Sequence changes in a minibinder against a DUF427 domain-containing protein

The site considered here poses a mixed chemical problem. Aromatic rings and nonpolar side chains lie beside amides, hydroxyls and charged groups, so a binder has to cover greasy surface without leaving polar groups unpaired. The target was a bacterial DUF427 domain-containing protein, and the binder was a minibinder of 74 residues. The structures were computed, and every change in binding was likewise a prediction, not a measurement.

Target sequence: MYVRKIIVKSSDGTILAQGNIGKGVVHVEGNYYFDKSLVNFDLIKMMGNGQQYTCPIKRGTCDYYNLVNSNGETVTEEIGWVYEKVNNEMFKLVEHKMAFYSYGRGLDILTEE
Starting binder sequence: HITPKETIKIIPNFLYKNTQPGAKVNKKEAIKTLKKLIKQADKDIKEMGGSDPVIKKQLEILNENLKIFLEHLQ

This is the structural model for those sequences.
């Protein structure tokens, strides 16, 4: 297993999440999922409208998250998601982890070996 | 025609595209593609017999996920 570092940055270069695959980061269905301890939740807040998505394959429902500034004001809506419950054991490894959209939200996701 | 190893690559790419958060799903086209992929996977599984049990098991798992998604859309 290669140790690969994954870094998620906002458009202004601020690190929103980072970690190593196999050490709190998993790569599933083309998305990197980060343990919550690796995520900067000072700048990330759950979307307040209760919007969710239910995946029929994972048998799980995710909540959406926005990027906020230091004043708590929304900068970018729907930058990522968290599945808090996953009933398909094949996908249990993503439970409680945050994933980020790789494009269309002004984020840079960088990989370093 | 495509091989079981190729089928194993195609199915996850289709499922990623259509079941991740934010996906825009064309229901009619997705159902059409799901039926084609299920038919192909059924054929591959039958024709393999016992020749490659790891590949066969992977196909069976993927085929079940296709059926779950098809049932979800119908």
């Amino acid at each position: 297993m290669y140790v690969r570092k994954i870094i998620v940055k906002s458009s202004d270069g601020t690190i929103l999440a980072q970690g190593n695959i196999g050490k709190g980061v998993v790569h599933v269905e083309g998305n990197y999922y980060f343990d919550k301890s690796l995520v900067n939740f000072d700048l990330i807040k759950m979307m307040g409208n209760g919007q969710q998505y239910t995946c029929p394959i994972k048998r799980g429902t995710c909540d959406y998250y926005n990027l906020v500034n230091s004043n708590g004001e929304t900068v970018t809506e729907e930058i990522g998601w968290v599945y808090e419950k996953v009933n398909n054991e094949m996908f249990k490894l993503v439970e409680h982890k945050m994933a980020f959209y790789s494009y269309g939200r002004g984020l840079d996701i960088l990989t370093e070996e | 025609h495509i091989t079981p190893k190729e089928t194993i690559k195609i199915i996850p790419n289709f499922l990623y595209k259509n079941t991740q958060p934010g996906a825009k799903v064309n229901k009619k086209e997705a159902i059409k593609t799901l039926k084609k992929l299920i038919k192909q996977a059924d054929k591959d599984i039958k024709e393999m017999g016992g020749s490659d049990p790891v590949i066969k098991k992977q196909l069976e798992i993927l085929n079940e996920n296709l059926k779950i998604f098809l049932e979800h859309l119908q």

On the target, N31, Y53, C62, Y64, W81 and Y83 lie in strands, whereas E29, P56, I57, M90 and Y101 lie in loops. In the starting design, P21, in the loop after helix 1 of the binder, packed against Y53, C62, Y64 and W81, and its neighbour Q20 hydrogen-bonded to N31. At the end of helix 1, T19 made a backbone hydrogen bond to Y53 and touched I57, while Y16 lay against E29. Helix 3 covered a largely nonpolar patch: I61 met M90, N65 met I57, I68 met P56 and I57, and both F69 and H72 met P56. Each mutant carried two mutations, so its outcome belongs to the pair. Each was built on the running best, which at first was the starting design.

1. The mutant Q20W + P21W altered two adjacent loop residues of the binder. Q20 hydrogen-bonded to the target's N31, and P21 packed against Y53, C62, Y64 and W81. Put simply, Q20W + P21W was predicted to make this binder stick to the target much less tightly. Neither tryptophan could be placed reliably, so no new contacts can be described. The likely reason is the loss of the amide and the compact proline ring together. The starting design remained the running best.

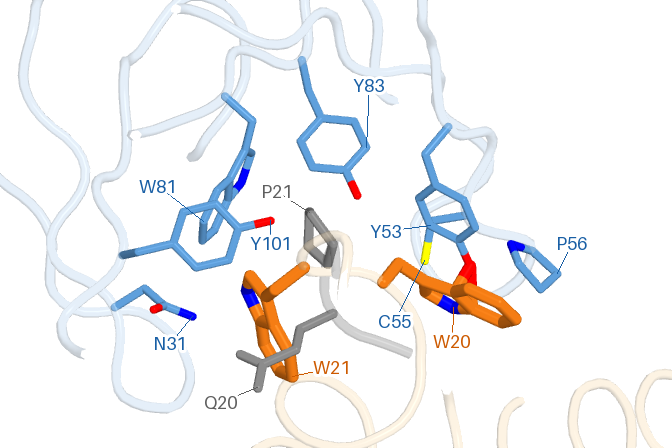
Close-up of Q20W and P21W near target residues N31, Y53, W81 and Y101, with old side chains gray, new ones orange and the target's residues blue. Each close-up shows one of several predicted models, with close polar atoms joined by dashes; the text follows the consensus of the predictions, so the two can differ.

2. The mutant Q20K + F69M paired the same loop glutamine, bonded to N31, with F69 on helix 3, which packed against the target's P56. The predicted effect of Q20K + F69M on target engagement was a large reduction relative to the running best. The model settled on no dependable pose. Lysine puts a positive charge where a neutral amide had been, which may have contributed, but the share of F69M cannot be separated. The starting design was retained.

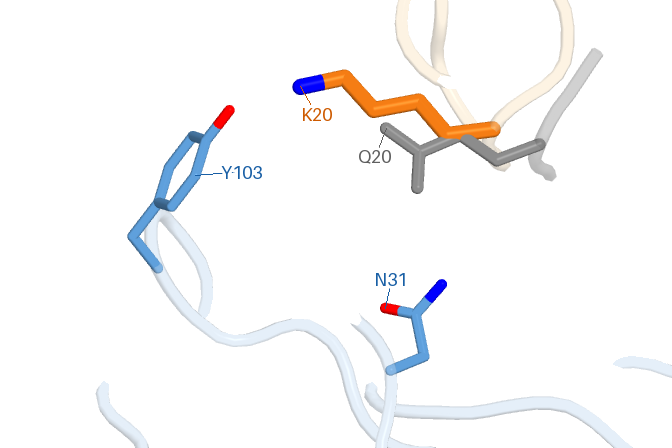
Close-up of Q20K, laid onto the earlier design's pose, with target residues N31 and Y103.

3. The mutant Q20F + P21E returned to the two loop positions, where Q20 bonded to N31 and P21 covered Y53, C62, Y64 and W81. The short version for Q20F + P21E: binding that was likely far worse, according to the prediction. Again the new side chains had no trustworthy position. Glutamate probably suited this mostly aromatic surface poorly, because it is charged where proline is nonpolar. The running best did not change.

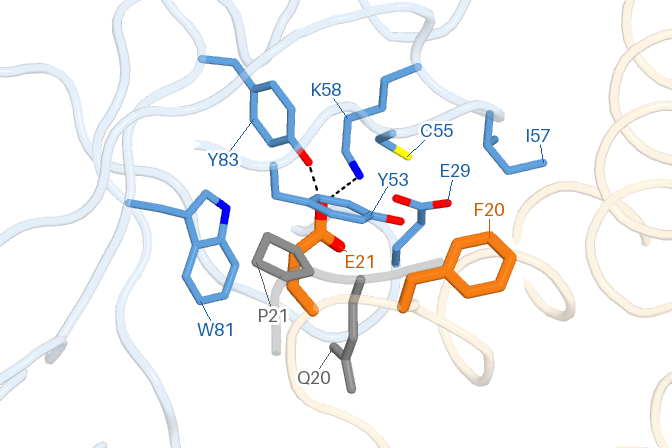
Close-up of Q20F and P21E with target residues E29, Y53, I57, W81 and Y83.

4. The mutant P12D + N65H changed P12, a helix 1 residue without a steady target contact, and N65, a helix 3 residue resting on the target's I57. Introduced into the binder, P12D + N65H gave a predicted affinity that was greatly improved. H65 packed against M90 and F91 as well as I57. Elsewhere in the binder, L15 gained contact with I57 and G22 a backbone hydrogen bond to Y64, while I68 left I57. The aromatic ring of histidine probably covers this nonpolar patch better than asparagine does. D12 still made no steady contact, so its contribution is unknown. Both mutations were carried forward.

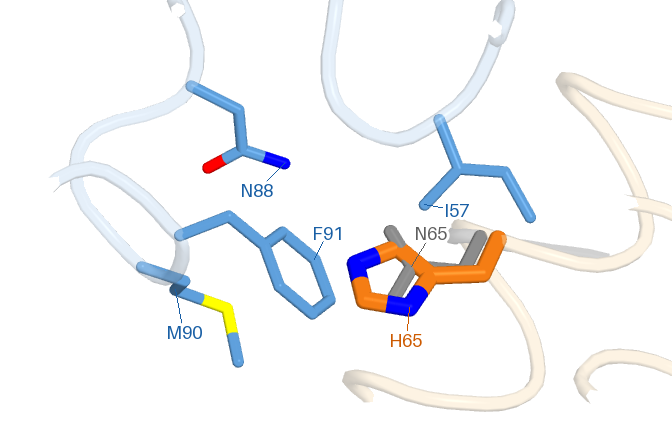
Close-up of N65H with target residues I57, N88, M90 and F91.

5. The mutant P21G + H72R was built on this new running best. P21 still packed against Y53, C62, Y64 and W81, and its backbone now hydrogen-bonded to Y101. H72, near the end of helix 3, packed against P56. Once the P21G + H72R variant was adopted, the binder was predicted to bind the target far more loosely. No reliable pose emerged. Glycine has no side chain with which to cover the aromatic residues, a likely part of the loss, although H72R may also have mattered. Neither mutation was kept.

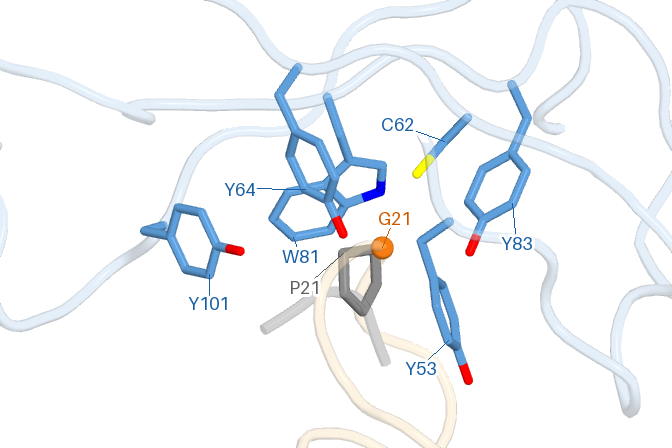
Close-up of P21G with target residues Y53, C62, Y64, W81, Y83 and Y101.

6. The mutant T19G + H72Y changed T19, at the end of helix 1, whose backbone hydrogen-bonded to Y53 and whose side chain touched I57, together with H72, which lay on P56. Put simply, T19G + H72Y was expected to make this binder stick to the target much less tightly. The prediction offered no firm placement. Glycine is more flexible than threonine and may have loosened this stretch of backbone, but the effect of H72Y was not isolated. The running best stood.

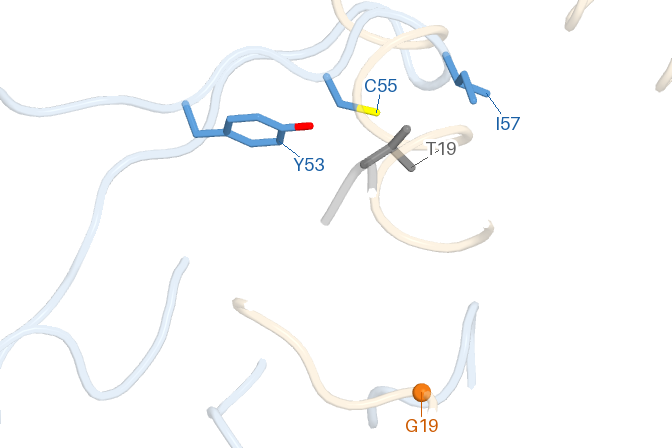
Close-up of T19G, laid onto the earlier design's pose, with target residues Y53, C55 and I57.

7. The mutant K9S + F69L changed K9, a helix 1 residue with no steady target contact, and F69, which now only grazed P56 from helix 3. The predicted effect of K9S + F69L on target engagement was a clear improvement relative to the running best. S9 remained without a steady contact, L69 grazed P56 just as the phenylalanine had, and T19 lost its touch on I57. These contacts do not explain the gain. Both mutations were carried forward.

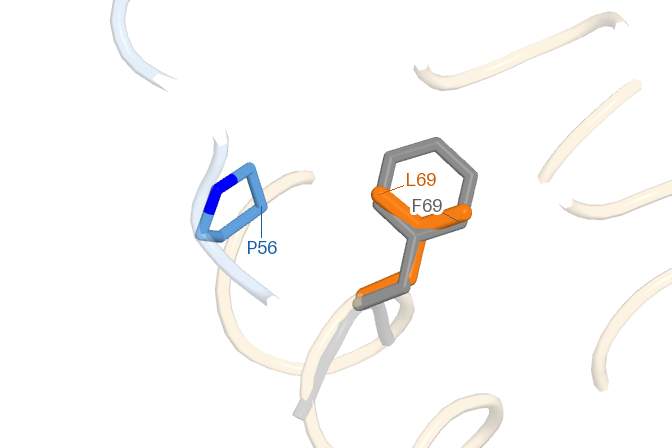
Close-up of F69L with target residue P56.

8. The mutant Y16K + H72R changed Y16, the helix 1 residue lying against the target's E29, and H72, which packed against P56. The short version for Y16K + H72R: likely much worse binding, as modelled. Here the pose was readable, but it had shifted. K16 formed a backbone-to-backbone hydrogen bond with E29 and packed against G30, and R72 touched P56 and I57. D12 gained G30, while L15 and T19 gained E29. In exchange, the backbone hydrogen bonds from T19 to Y53 and from G22 to Y64 disappeared, as did P21's contact with Y83. Lysine and E29 carry opposite charges and might have been expected to suit each other, so the contacts leave the result unexplained. The running best was unchanged.

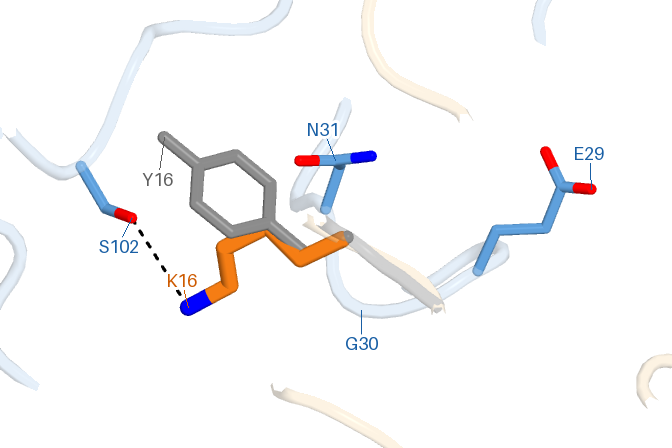
Close-up of Y16K, with the old binder laid onto the new pose, and target residues E29, G30, N31 and S102.

9. The mutant P21I + L69V changed P21, which packed against Y53, C62, Y64, W81 and Y83 and made a backbone hydrogen bond to Y101, and L69, which grazed P56. Introduced into the binder, P21I + L69V gave a predicted affinity that was severely compromised. Neither new residue had a dependable position. Isoleucine is nonpolar, as proline is, but lacks its rigid ring, and that difference may have mattered. The earlier residues were kept.

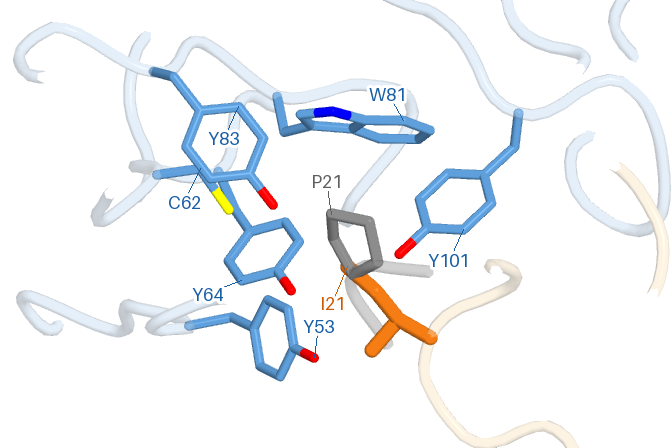
Close-up of P21I with target residues Y53, C62, Y64, W81, Y83 and Y101.

10. The mutant T19Y + Q20A changed T19, whose backbone bonded to Y53, and Q20, which hydrogen-bonded to N31 and packed against W81. Once the T19Y + Q20A variant was adopted, the binder was predicted to bind the target far more loosely. The modelled pose was too uncertain to read. Alanine cannot make a side-chain hydrogen bond to N31, which is one likely cause, though the larger T19Y may have added to it. The running best stayed in place.

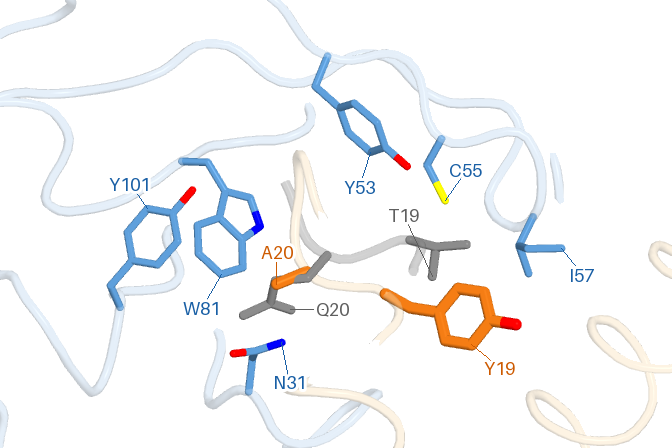
Close-up of T19Y and Q20A with target residues N31, Y53, I57, W81 and Y101.

11. The mutant N18E + P21A changed N18, which only brushed Y53 from helix 1, and P21, with its contacts to Y53, C62, Y64, W81 and Y83 and its backbone bond to Y101. Put simply, N18E + P21A was predicted to make this binder stick to the target much less tightly. No pose could be trusted. Alanine is smaller than proline and probably covers less of the aromatic surface, but the new charge at N18 is a second candidate. Neither mutation was adopted.

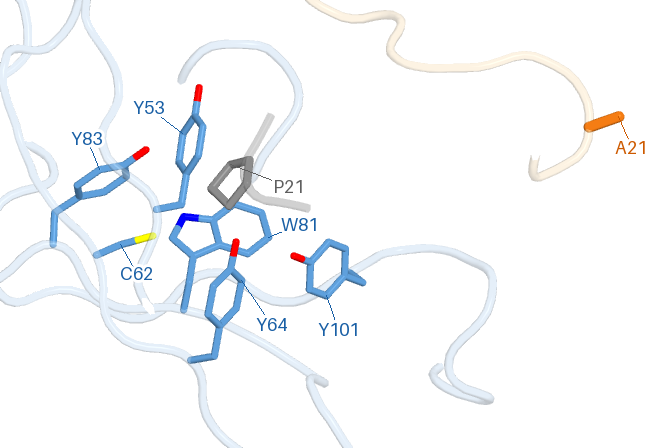
Close-up of P21A, laid onto the earlier design's pose, with target residues Y53, C62, Y64, W81, Y83 and Y101.

12. The mutant T19D + H72F changed T19, with its backbone hydrogen bond to Y53, and H72, which packed against P56. The predicted effect of T19D + H72F on target engagement was a large reduction relative to the running best. The model left both new side chains without a secure location. The negative charge introduced at T19 is a possible cause, but H72F cannot be excluded. The running best was retained.

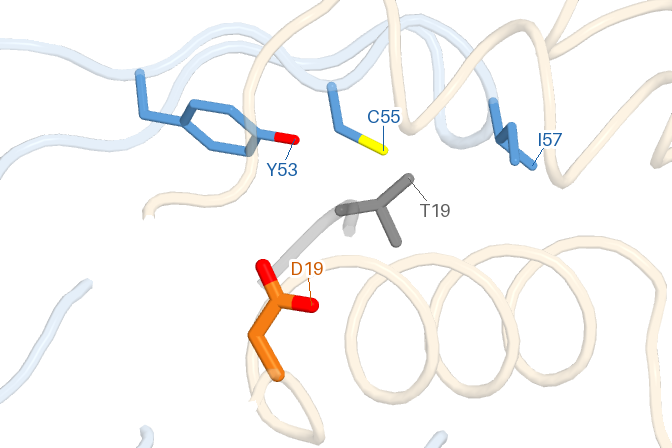
Close-up of T19D, laid onto the earlier design's pose, with target residues Y53, C55 and I57.

13. The mutant N18D + I61L changed N18, which brushed Y53, and I61, the helix 3 residue packed against M90. The short version for N18D + I61L: likely far worse binding, by prediction. The new contacts could not be resolved. Leucine and isoleucine are both nonpolar and equal in size, so the added negative charge at N18 is the more suspect change, though this was not tested separately. The running best did not move.

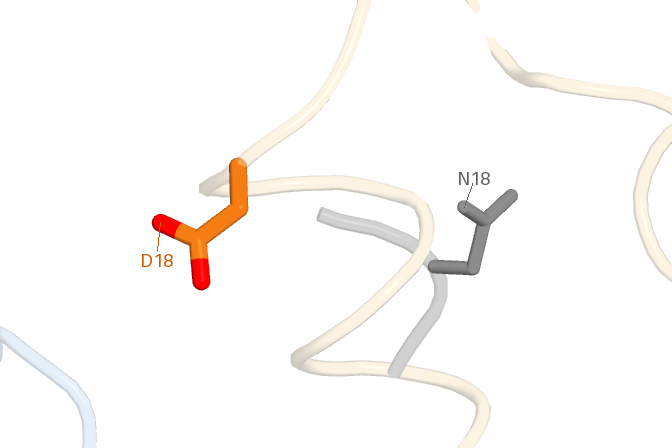
Close-up of N18D, laid onto the earlier design's pose, where no target residue is close enough to be drawn.

14. The mutant Q20N + H72Y changed Q20, which bonded to N31 and packed against W81, and H72, which lay on P56. Introduced into the binder, Q20N + H72Y gave a predicted affinity that was badly compromised. The placement was again unreliable. Asparagine keeps the amide but is shorter than glutamine, so it may not have reached the same partners. H72Y leaves some doubt. Both mutations were dropped.

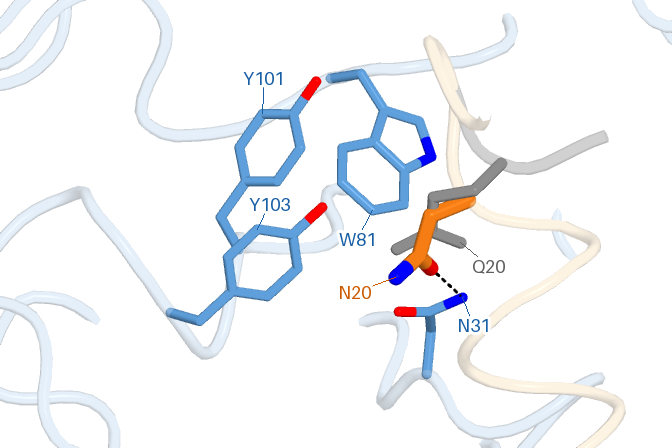
Close-up of Q20N with target residues N31, W81, Y101 and Y103.

15. The mutant Y16E + E64V changed Y16, which packed against E29, and E64, a helix 3 residue without a steady target contact. Once the Y16E + E64V variant was adopted, the binder was predicted to bind the target more tightly, by a clear margin. The pose shifted as it had with Y16K: E16 made the backbone-to-backbone hydrogen bond with E29 and packed against G30, and the same contacts were gained and lost elsewhere. Unlike K16, E16 also hydrogen-bonded to S102, and V64 packed against M90. Nonpolar valine probably suits M90 better than charged glutamate, although the pair was not separated. Both mutations were carried forward.

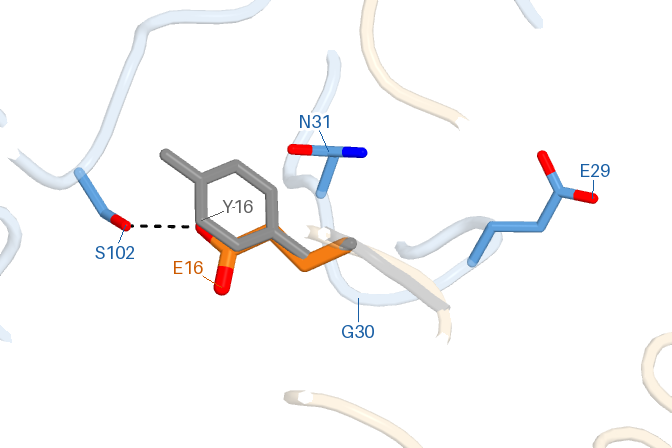
Close-up of Y16E, with the old binder laid onto the new pose, and target residues E29, G30, N31 and S102.

16. The mutant G22W + I55Q changed G22, a loop residue that brushed Y53 and Y64, and I55, on helix 3, which packed against the target's Y2. Put simply, G22W + I55Q was predicted to make this binder stick to the target much less tightly. Neither new side chain had a reliable position. Tryptophan is far bulkier than glycine and may not have been accommodated, but the polar I55Q could also have contributed. The running best was kept.

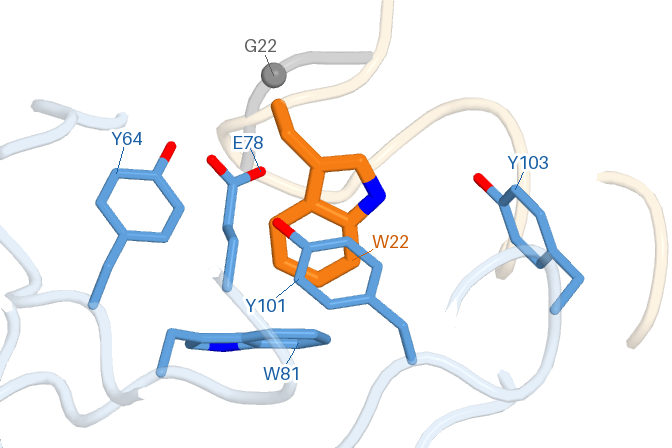
Close-up of G22W, laid onto the earlier design's pose, with target residues Y64, W81, Y101 and Y103.

The overall best was therefore the Y16E + E64V mutant, which also contained P12D, N65H, K9S and F69L. It was predicted to bind far better than the starting design.

Final binder sequence: HITPKETISIIDNFLEKNTQPGAKVNKKEAIKTLKKLIKQADKDIKEMGGSDPVIKKQLEILNVHLKILLEHLQ

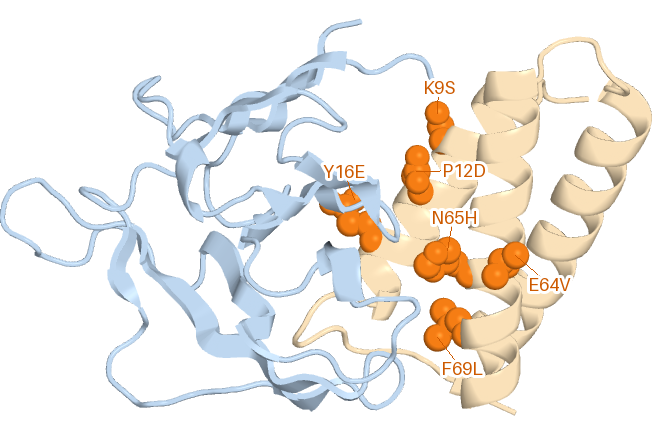
The whole final complex, with the target pale blue, the binder pale orange and the side chains that differ from the start shown as orange spheres.

Taken together, the predictions favor a binder that holds the target's aromatic surface with a compact loop. At position 21 they favor proline, which packs against Y53, C62, Y64 and W81 and makes a backbone hydrogen bond to Y101. Tryptophan, glutamate, glycine, isoleucine and alanine all fared much worse there. At position 20 they favor glutamine, whose length and amide serve N31 and Y103 while it also packs against W81 and Y101. Tryptophan, lysine, phenylalanine, alanine and asparagine all did poorly. Every one of these mutations had a partner, so the pattern is suggestive, not proven.

Around the loop, the predictions favor keeping T19, N18 and G22 and avoiding added acidic charge at 18 or 19 and bulk at 22. At position 16, glutamate, with its hydrogen bond to S102, appeared in a better mutant and lysine in a worse one, but their partners differed.

On helix 3, the target's M90, F91, P56 and I57 appear to want nonpolar or aromatic cover. Histidine at 65 and valine at 64 fit that need, and I68 also packs against M90. H72 lies on P56 and I57, and every mutant that replaced it was predicted to be worse, though never with H72 changed alone. Position 69 touches the target little, and its leucine came with an unexplained gain. At the far edge, the predictions favor retaining I55 against Y2 and Q58, whose side chain hydrogen-bonds to the backbone of M1.